Client: The target is the Fe-S cluster assembly protein IscX from Anaerolineae: MSHQPDCEPLTWEGTHALALALHEAHPQVNLDEVSLEQLRQWVLALPCFVDDPALAHEGLLMAVLREWLEIVLEEAVSR

The starting antibody Fv, numbered sequentially along each chain, is: VH: QVQLVQSGGGLVKPGGSLRLSCAASGFTKGSRWQSWIRQAPGKGLEWVSDILIGGWLTEYADFVKGRLTISRDNVKNSMYLHMNSLRVEDTAVYYCARFDVELDVWGQGTLVTVSA VL: EIVMTQSPGTLSLSPGETATLSCRASQMVSEYGLAWYQQRRGQAPRLLIYGASRRDTDTPDRFRGSGSGTDFILTISRLEPEDFAVYYCQYRRRGIGTFGQGTKLEIK

Structure prediction before any mutation:
């Protein structure tokens, strides 16, 4: 039987899943200090990221940041 | 202590333009988003726009789309509301504010009057 | 579009009493985005409650927020003179920042 990967494959279209992975990898980040280029590099460094790096346009990166902010805010409220 | 100092209001005719400014004095670590919120004379609060994440994300109320634009200058630690095609119903006190989850700081308010 | 409707429009009470202010969303909303603000006459608003039930740093414990879904309540126990002000609820999440129309809490 096939071996399941340790994590779900991550693609640019899965913005919420990317944001969750980024938050797990960078739990202490100050989002006010994150540039889009730094975000792009962090996505490309995610172990389960399997999409084409050349497809990372500004709109996709902004969507990922929006999802990440929502996660950070919800977590802060839940504490 | 952080303070938000507003400027740029005044009287304009319908169809006119203004730029509102909101300058922060002091250091503001931890602010998650910044907002413009307005209040017409004798009326309630109305959200206008947010800017988040060092200026990368902007959000607008439906009534504002296409006429008002929020921006931020991180070097000057300032936020702006660029107002175009102004209408009489845009007459209000405009507040800038900075928020974290449990923290808020507000400017003093700037009156914009749109009148023929 | 989400509409936030507050009731009553005006509430007349005396110091020492308990105020109950209602905020209703036109559709189900995440309580994480629900906030309450106080605005005293001639002042900028200030945040009281976030996440529907969490008090802001400077908010006295006599202010209590509750509710979920479409119905949210702000309760102010043991009213003090400085509590007589206008109160707004706001839903803020995912590009939405809608305020209710306000409840004026006035001294009887």
């Amino acid at each position: 039987m096939s071996h399941q990967p340790d994590c779900e494959p991550l693609t640019w279209e899965g913005t919420h899943a990317l944001a969750l992975a980024l938050h797990e990898a960078h739990p202490q980040v100050n989002l006010d200090e994150v540039s889009l280029e730094q975000l792009r590099q962090w996505v490309l460094a995610l172990p389960c990221f399997v999409d084409d790096p050349a497809l990372a346009h500004e709109g996709l990166l902004m969507a990922v940041l929006r999802e990440w902010l929502e996660i950070v805010l919800e977590e802060a409220v839940s504490r | 202590q952080v303070q938000l100092v507003q400027s740029g209001g005044g009287l304009v005719k319908p169809g006119g333009s203004l730029r509102l400014s909101c300058a922060a004095s002091g250091f503001t670590k931890g602010s998650r988003w910044q907002s413009w919120i307005r209040q017409a004379p004798g009326k309630g609060l109305e959200w206008v726009s947010d800017i988040l994440i060092g200026g990368w994300l902007t959000e607008y109320a439906d009534f504002v789309k296409g006429r008002l634009t929020i921006s931020r200058d991180n070097v000057k630690n300032s936020m702006y509301l660029h107002m175009n095609s102004l209408r009489v119903e845009d007459t209000a006190v405009y507040y800038c504010a900075r928020f974290d989850v449990e923290l808020d700081v507000w400017g003093q308010g700037t009156l914009v009057t749109v009148s023929a | 579009e989400i509409v936030m409707t507050q009731s009553p429009g005006t509430l007349s009470l005396s110091p020492g009493e308990t105020a109950t202010l209602s905020c209703r969303a036109s559709q189900m909303v995440s309580e994480y985005g629900l906030a309450w603000y106080q605005q005293r006459r001639g002042q900028a608003p200030r945040l009281l409650i976030y996440g529907a039930s969490r008090r802001d740093t400077d908010t006295p414990d006599r202010f209590r927020g509750s509710g979920s879904g479409t119905d949210f309540i702000l309760t102010i126990s043991r009213l003090e003179p400085e509590d007589f002000a206008v109160y707004y609820c706001q839903y803020r999440r995912r590009g939405i920042g809608t305020f209710g129309q306000g409840t004026k809490l006035e001294i009887k």

Consultant: Every structure, gain, loss and neutral result here is a computational estimate, not a measurement.

Client: The first variant combines VH G30P and VL R94K. The glycine has no steady target contact; the arginine salt-bridges to target E67 and meets E70 through packing and a backbone hydrogen bond. Would adopting it improve our hit?

Consultant: No, it's predicted to be a lateral change. Lysine keeps the charge and those contacts, while proline only grazes target N30 and D32.

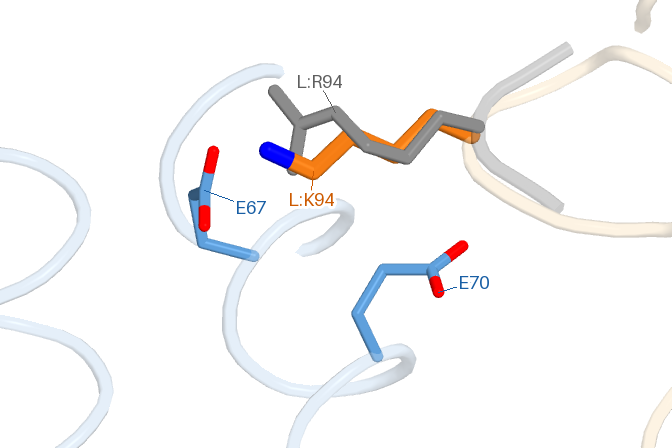
VL R94K beside target E67 and E70, with the old side chain gray, the new orange and target residues blue. These views use one predicted model apiece and draw its polar contacts as dashes; only those that persist from model to model count as bonds in the text.

Client: VH R32 rests on target L73, and VH L57 on M62 and R66. Is VH R32L with VH L57F the better binder?

Consultant: No, predicted comparable. Leucine adds target L69 and phenylalanine adds L65, but VL loses a salt bridge to E74 and a hydrogen bond to E70, perhaps offsetting that packing.

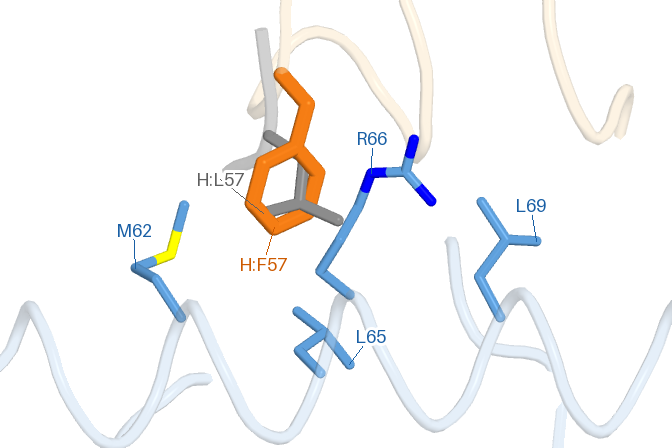
VH L57F near target M62, L65, R66 and L69.

Client: VH G54 skims target D32. Does VH G54K bind more tightly when paired with VH L57Y, at the M62 and R66 contact?

Consultant: No, predicted binding is far weaker. No reliable pose emerges; either larger side chain might crowd CDR-H2 against the target.

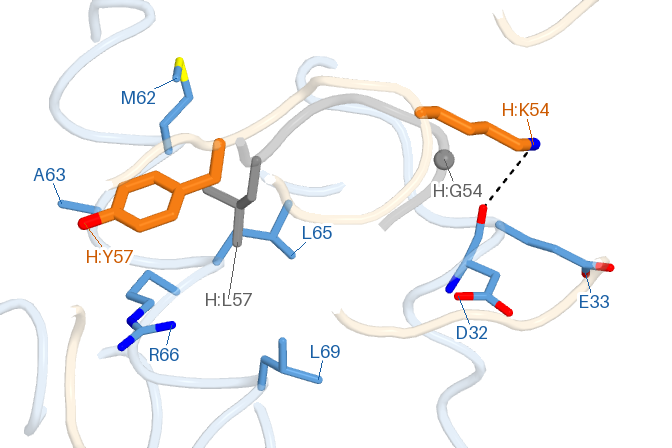
VH G54K and L57Y near target D32, E33, M62 and R66.

Client: VH S31 also brushes target D32. Could VH S31G boost binding?

Consultant: No, modelled binding stays level. Glycine makes no steady contact, and links elsewhere to target L73 and R79 drop away, apparently at little cost.

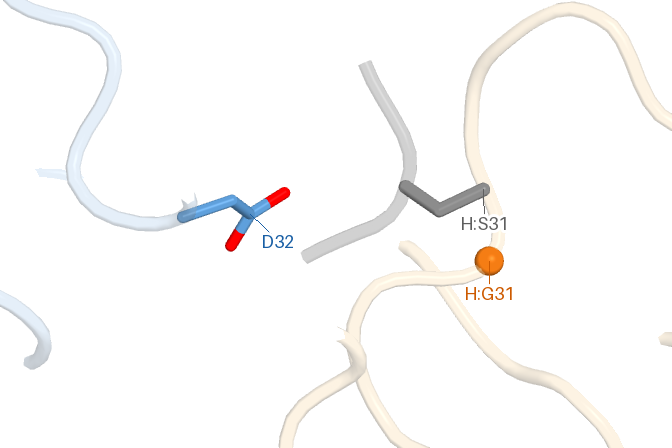
VH S31G beside target D32.

Client: Does VH L57P, replacing the leucine against target M62 and R66, improve binding, or is it a liability?

Consultant: It's a predicted liability. Proline touches both residues still. VH R32 leaves target L73, but that also happens with VH S31G, so proline's backbone constraint is a likelier cause.

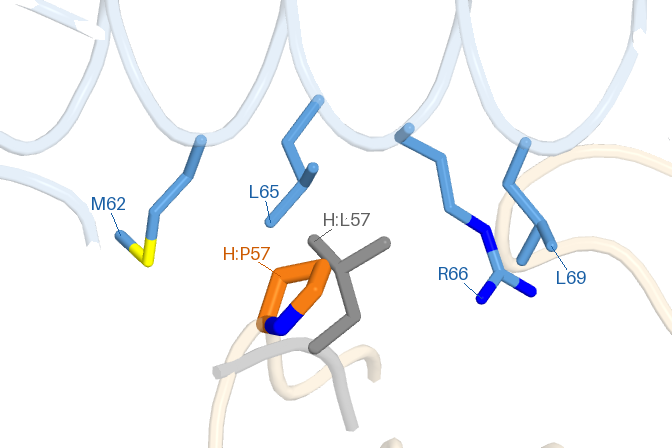
VH L57P near target M62, L65 and R66.

Client: VH R32P and VH I53R replace residues lying against target L73 and against L31, L65 and L69, respectively. Would switching improve our hit?

Consultant: No, a large setback is predicted, with no dependable pose. Charge among those leucines could be costly, or proline could distort CDR-H1.

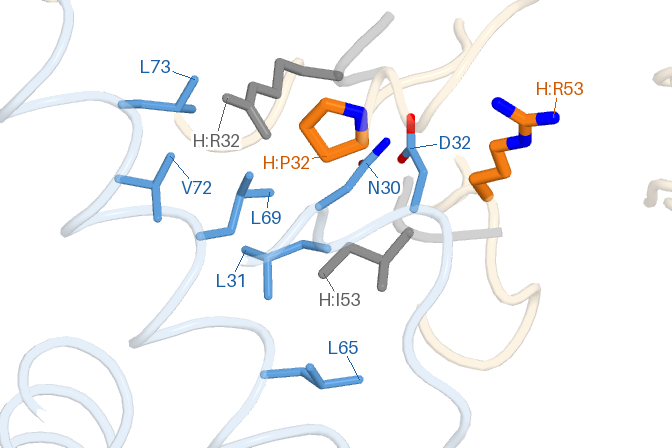
VH R32P and I53R laid onto the earlier pose, near target L31, L65, L69 and L73.

Client: VH L52 sits on target L69, and VH L57 on M62 and R66. Is VH L52F with VH L57E the better binder?

Consultant: No, predicted far worse, and its placement is uncertain. Phenylalanine may be too bulky, or glutamate may suit the greasy patch poorly despite nearby R66.

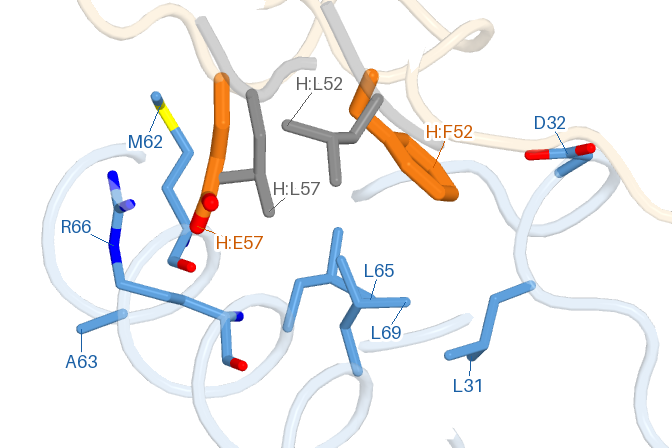
VH L52F and L57E laid onto the earlier pose, near target M62, R66 and L69.

Client: VL R92 has no lasting target contact. Does VL R92Y bind more tightly than the current lead?

Consultant: No, predicted binding is essentially unchanged. Tyrosine stays unengaged too, and losses elsewhere at target L69, L73 and E74 seem tolerated.

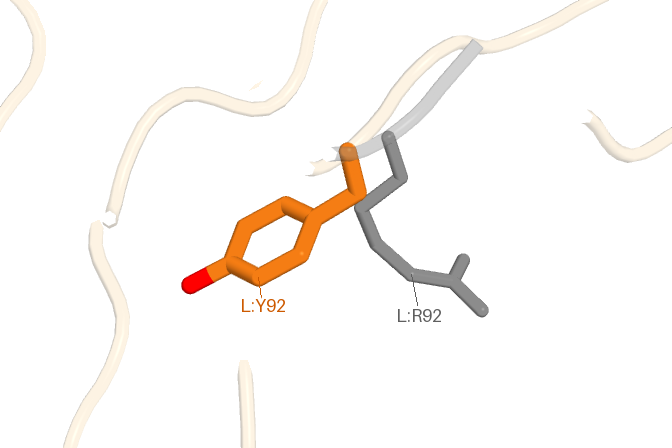
VL R92Y, with no target residue close enough to draw.

Client: VL R93 forms salt bridges with target E70 and E74. Could VL R93S boost binding?

Consultant: No, binding is expected to stay level. Serine hydrogen-bonds to E70 instead, suggesting those bridges are dispensable here. The starting design remains the current lead.

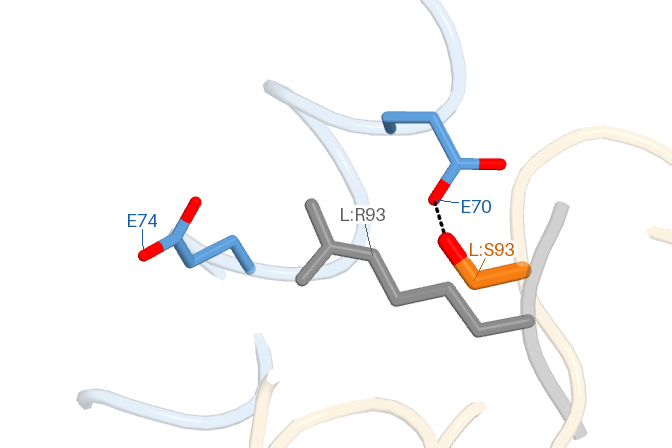
VL R93S beside target E70 and E74.

Client: VH G54 grazes target D32, while VL R54 hydrogen-bonds to the backbone of target V77, S78 and R79. Does VH G54S with VL R54K help, or is it a liability?

Consultant: It improves predicted binding and becomes the current lead. Serine and VH I53 now press against D32, and lysine keeps the V77 and S78 bonds. Some VH packing on target L31, L65 and L73 disappears. A closer fit at D32 may help, but neither substitution is isolated.

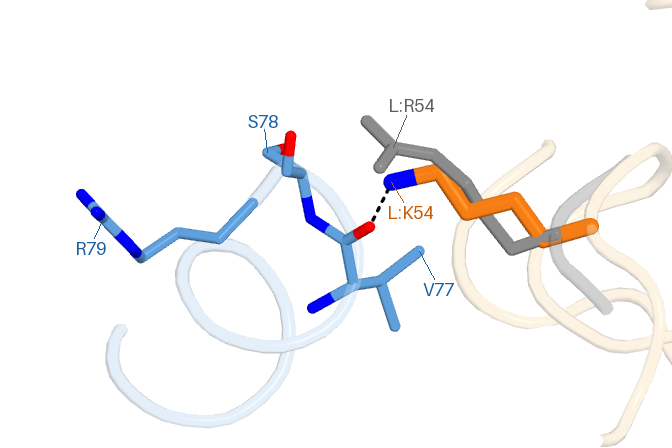
VL R54K beside target V77, S78 and R79.

Client: VL Y32 lies against target E74, V77 and S78, and VL K54 holds those backbone bonds. Would swapping the current lead for VL Y32W with VL K54L improve our hit?

Consultant: No, it's a large predicted setback, without a credible pose. Leucine's side chain cannot donate hydrogen bonds, and tryptophan may not fit against the helix.

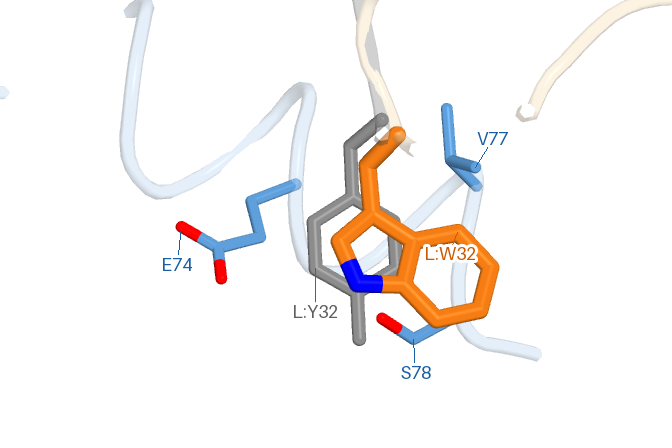
VL Y32W laid onto the earlier pose, near target E74, V77 and S78.

Client: VH R32 now just brushes target D32; VL R93 bridges to E70 and E74. Is VH R32K with VL R93Q the better binder?

Consultant: No, predicted worse. VH K32 gains a backbone hydrogen bond to D32, glutamine touches E70 without either bridge, and VL K54 releases target S78. Since serine is tolerated at VL 93, lost charge alone is a doubtful explanation.

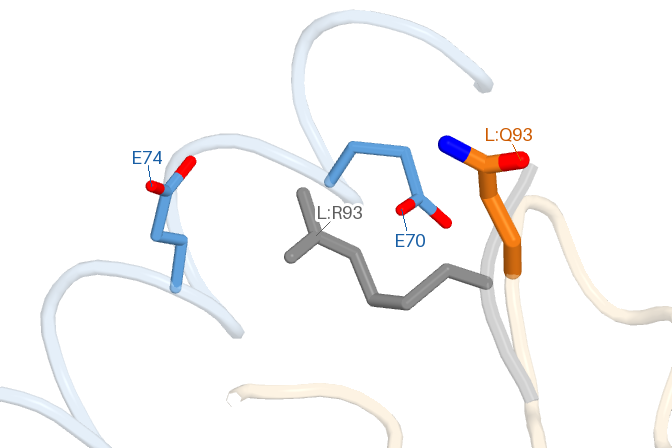
VL R93Q beside target E70 and E74.

Client: VH R32L and VL R94K now come together, replacing arginines that skim target D32 and engage E67 and E70, respectively. Does this variant bind more tightly?

Consultant: Yes, it's predicted to, and both substitutions carry forward. Leucine grazes D32 and L73, lysine holds E70 without the E67 bridge, and VH L52 gains target L65. That packing may help. Both substitutions appear in earlier neutral pairs, so context seems to matter.

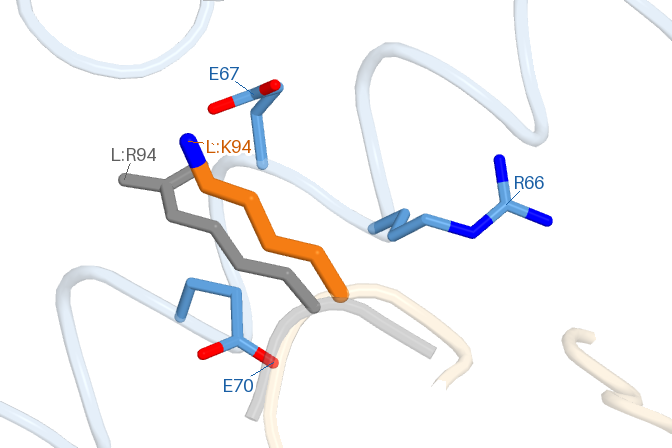
VL R94K near target R66, E67 and E70.

Client: VL S30, in CDR-L1, makes no steady target contact. Could VL S30K boost binding?

Consultant: Yes, it boosts modelled binding and joins the current lead. Contacts don't explain it: lysine makes no stable ones, and VL R93 loses its bridge to target E70. Longer-range attraction to the acidic target is possible.

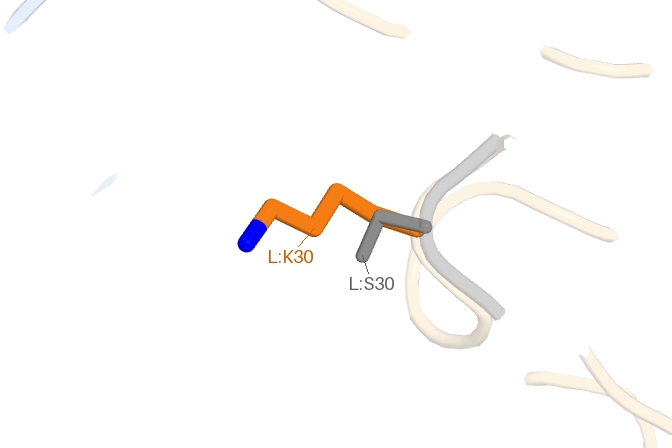
VL S30K, with no target residue close enough to draw.

Client: VH L52 now nestles against target L65 and L69, and VL R92 brushes L73. Does VH L52I with VL R92Y improve binding, or is it a liability?

Consultant: It's a severe predicted liability. Tyrosine settles on L73, but isoleucine loses L65 and scarcely reaches L69, while VH S54 leaves target D32. VL R92Y alone is neutral in the starting design, so I suspect isoleucine's different branching.

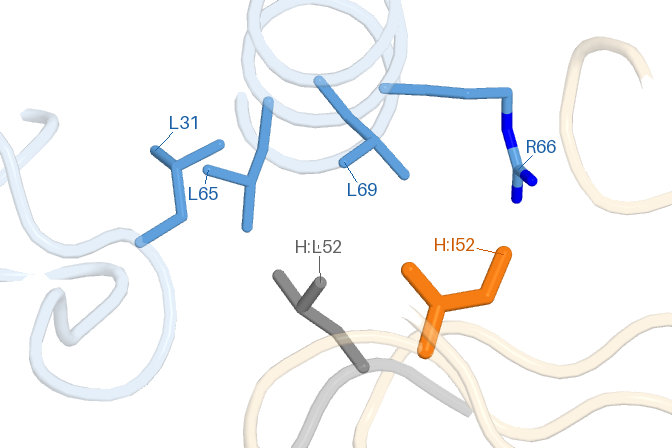
VH L52I near target L31, L65, R66 and L69.

Client: VH L57 covers target M62, L65 and R66; VL G97 has no steady contact. Would moving to VH L57Y with VL G97L improve our hit?

Consultant: No, a large setback is predicted. Tyrosine hydrogen-bonds to R66 but loses L65, and VH L52 loses L65 and L69, despite new packing elsewhere. VL L97 stays unengaged, though it could reshape CDR-L3. Both variants containing VH L57Y fare badly, but neither isolates it.

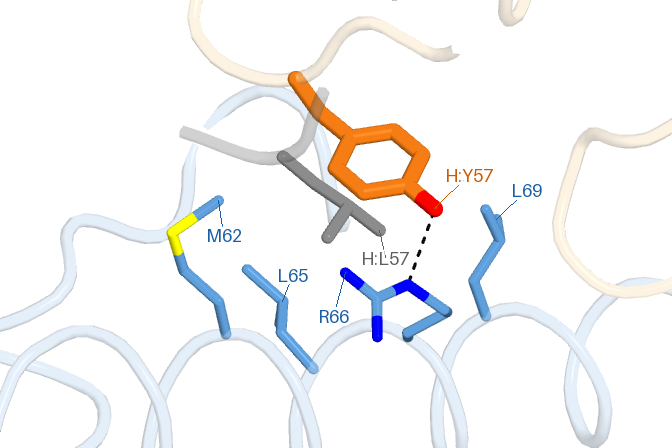
VH L57Y near target M62, L65, R66 and L69.

Client: Which design comes out best overall?

Consultant: The one carrying VH R32L and G54S with VL S30K, R54K and R94K. It has a confidently modelled interface and is predicted to bind far better than the start: VH: QVQLVQSGGGLVKPGGSLRLSCAASGFTKGSLWQSWIRQAPGKGLEWVSDILISGWLTEYADFVKGRLTISRDNVKNSMYLHMNSLRVEDTAVYYCARFDVELDVWGQGTLVTVSA VL: EIVMTQSPGTLSLSPGETATLSCRASQMVKEYGLAWYQQRRGQAPRLLIYGASKRDTDTPDRFRGSGSGTDFILTISRLEPEDFAVYYCQYRRKGIGTFGQGTKLEIK

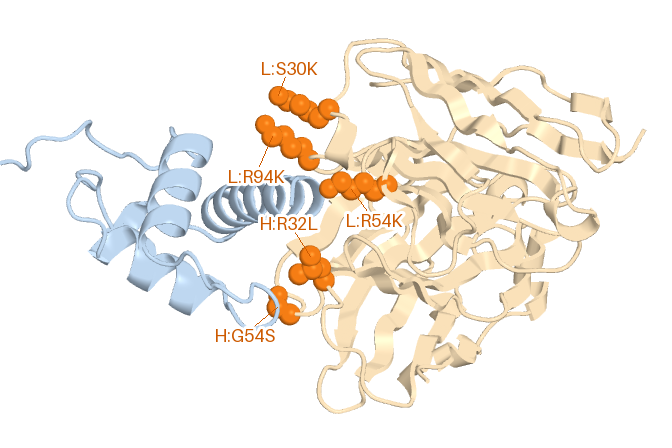
The final complex, with target pale blue, binder pale orange and substituted side chains as orange spheres.

Client: So what does this target want from a binder?

Consultant: The predictions favor a hydrophobic CDR-H2 core: leucines at VH 52 and 57 over target M62, L65 and L69, and VH W56 on S35 and L36. Beside it, VH I53 and a small serine at VH 54 meet target D32, while acidic VH E59 pairs with R66.

Further along, they favor VL Y32 against target E70, L73, E74 and V77, with VH V101 also on V77. Lysine suits VL 94 by target E67 and E70, VL 54 by the terminal backbone, and VL 30 outside direct contact.

They disfavor proline at VH 57, although phenylalanine appears tolerated. Paired substitutions give less certain warnings against tyrosine or glutamate there, reshaping VH L52, long charged side chains at VH 53 or 54, and combining VL Y32W with VL K54L.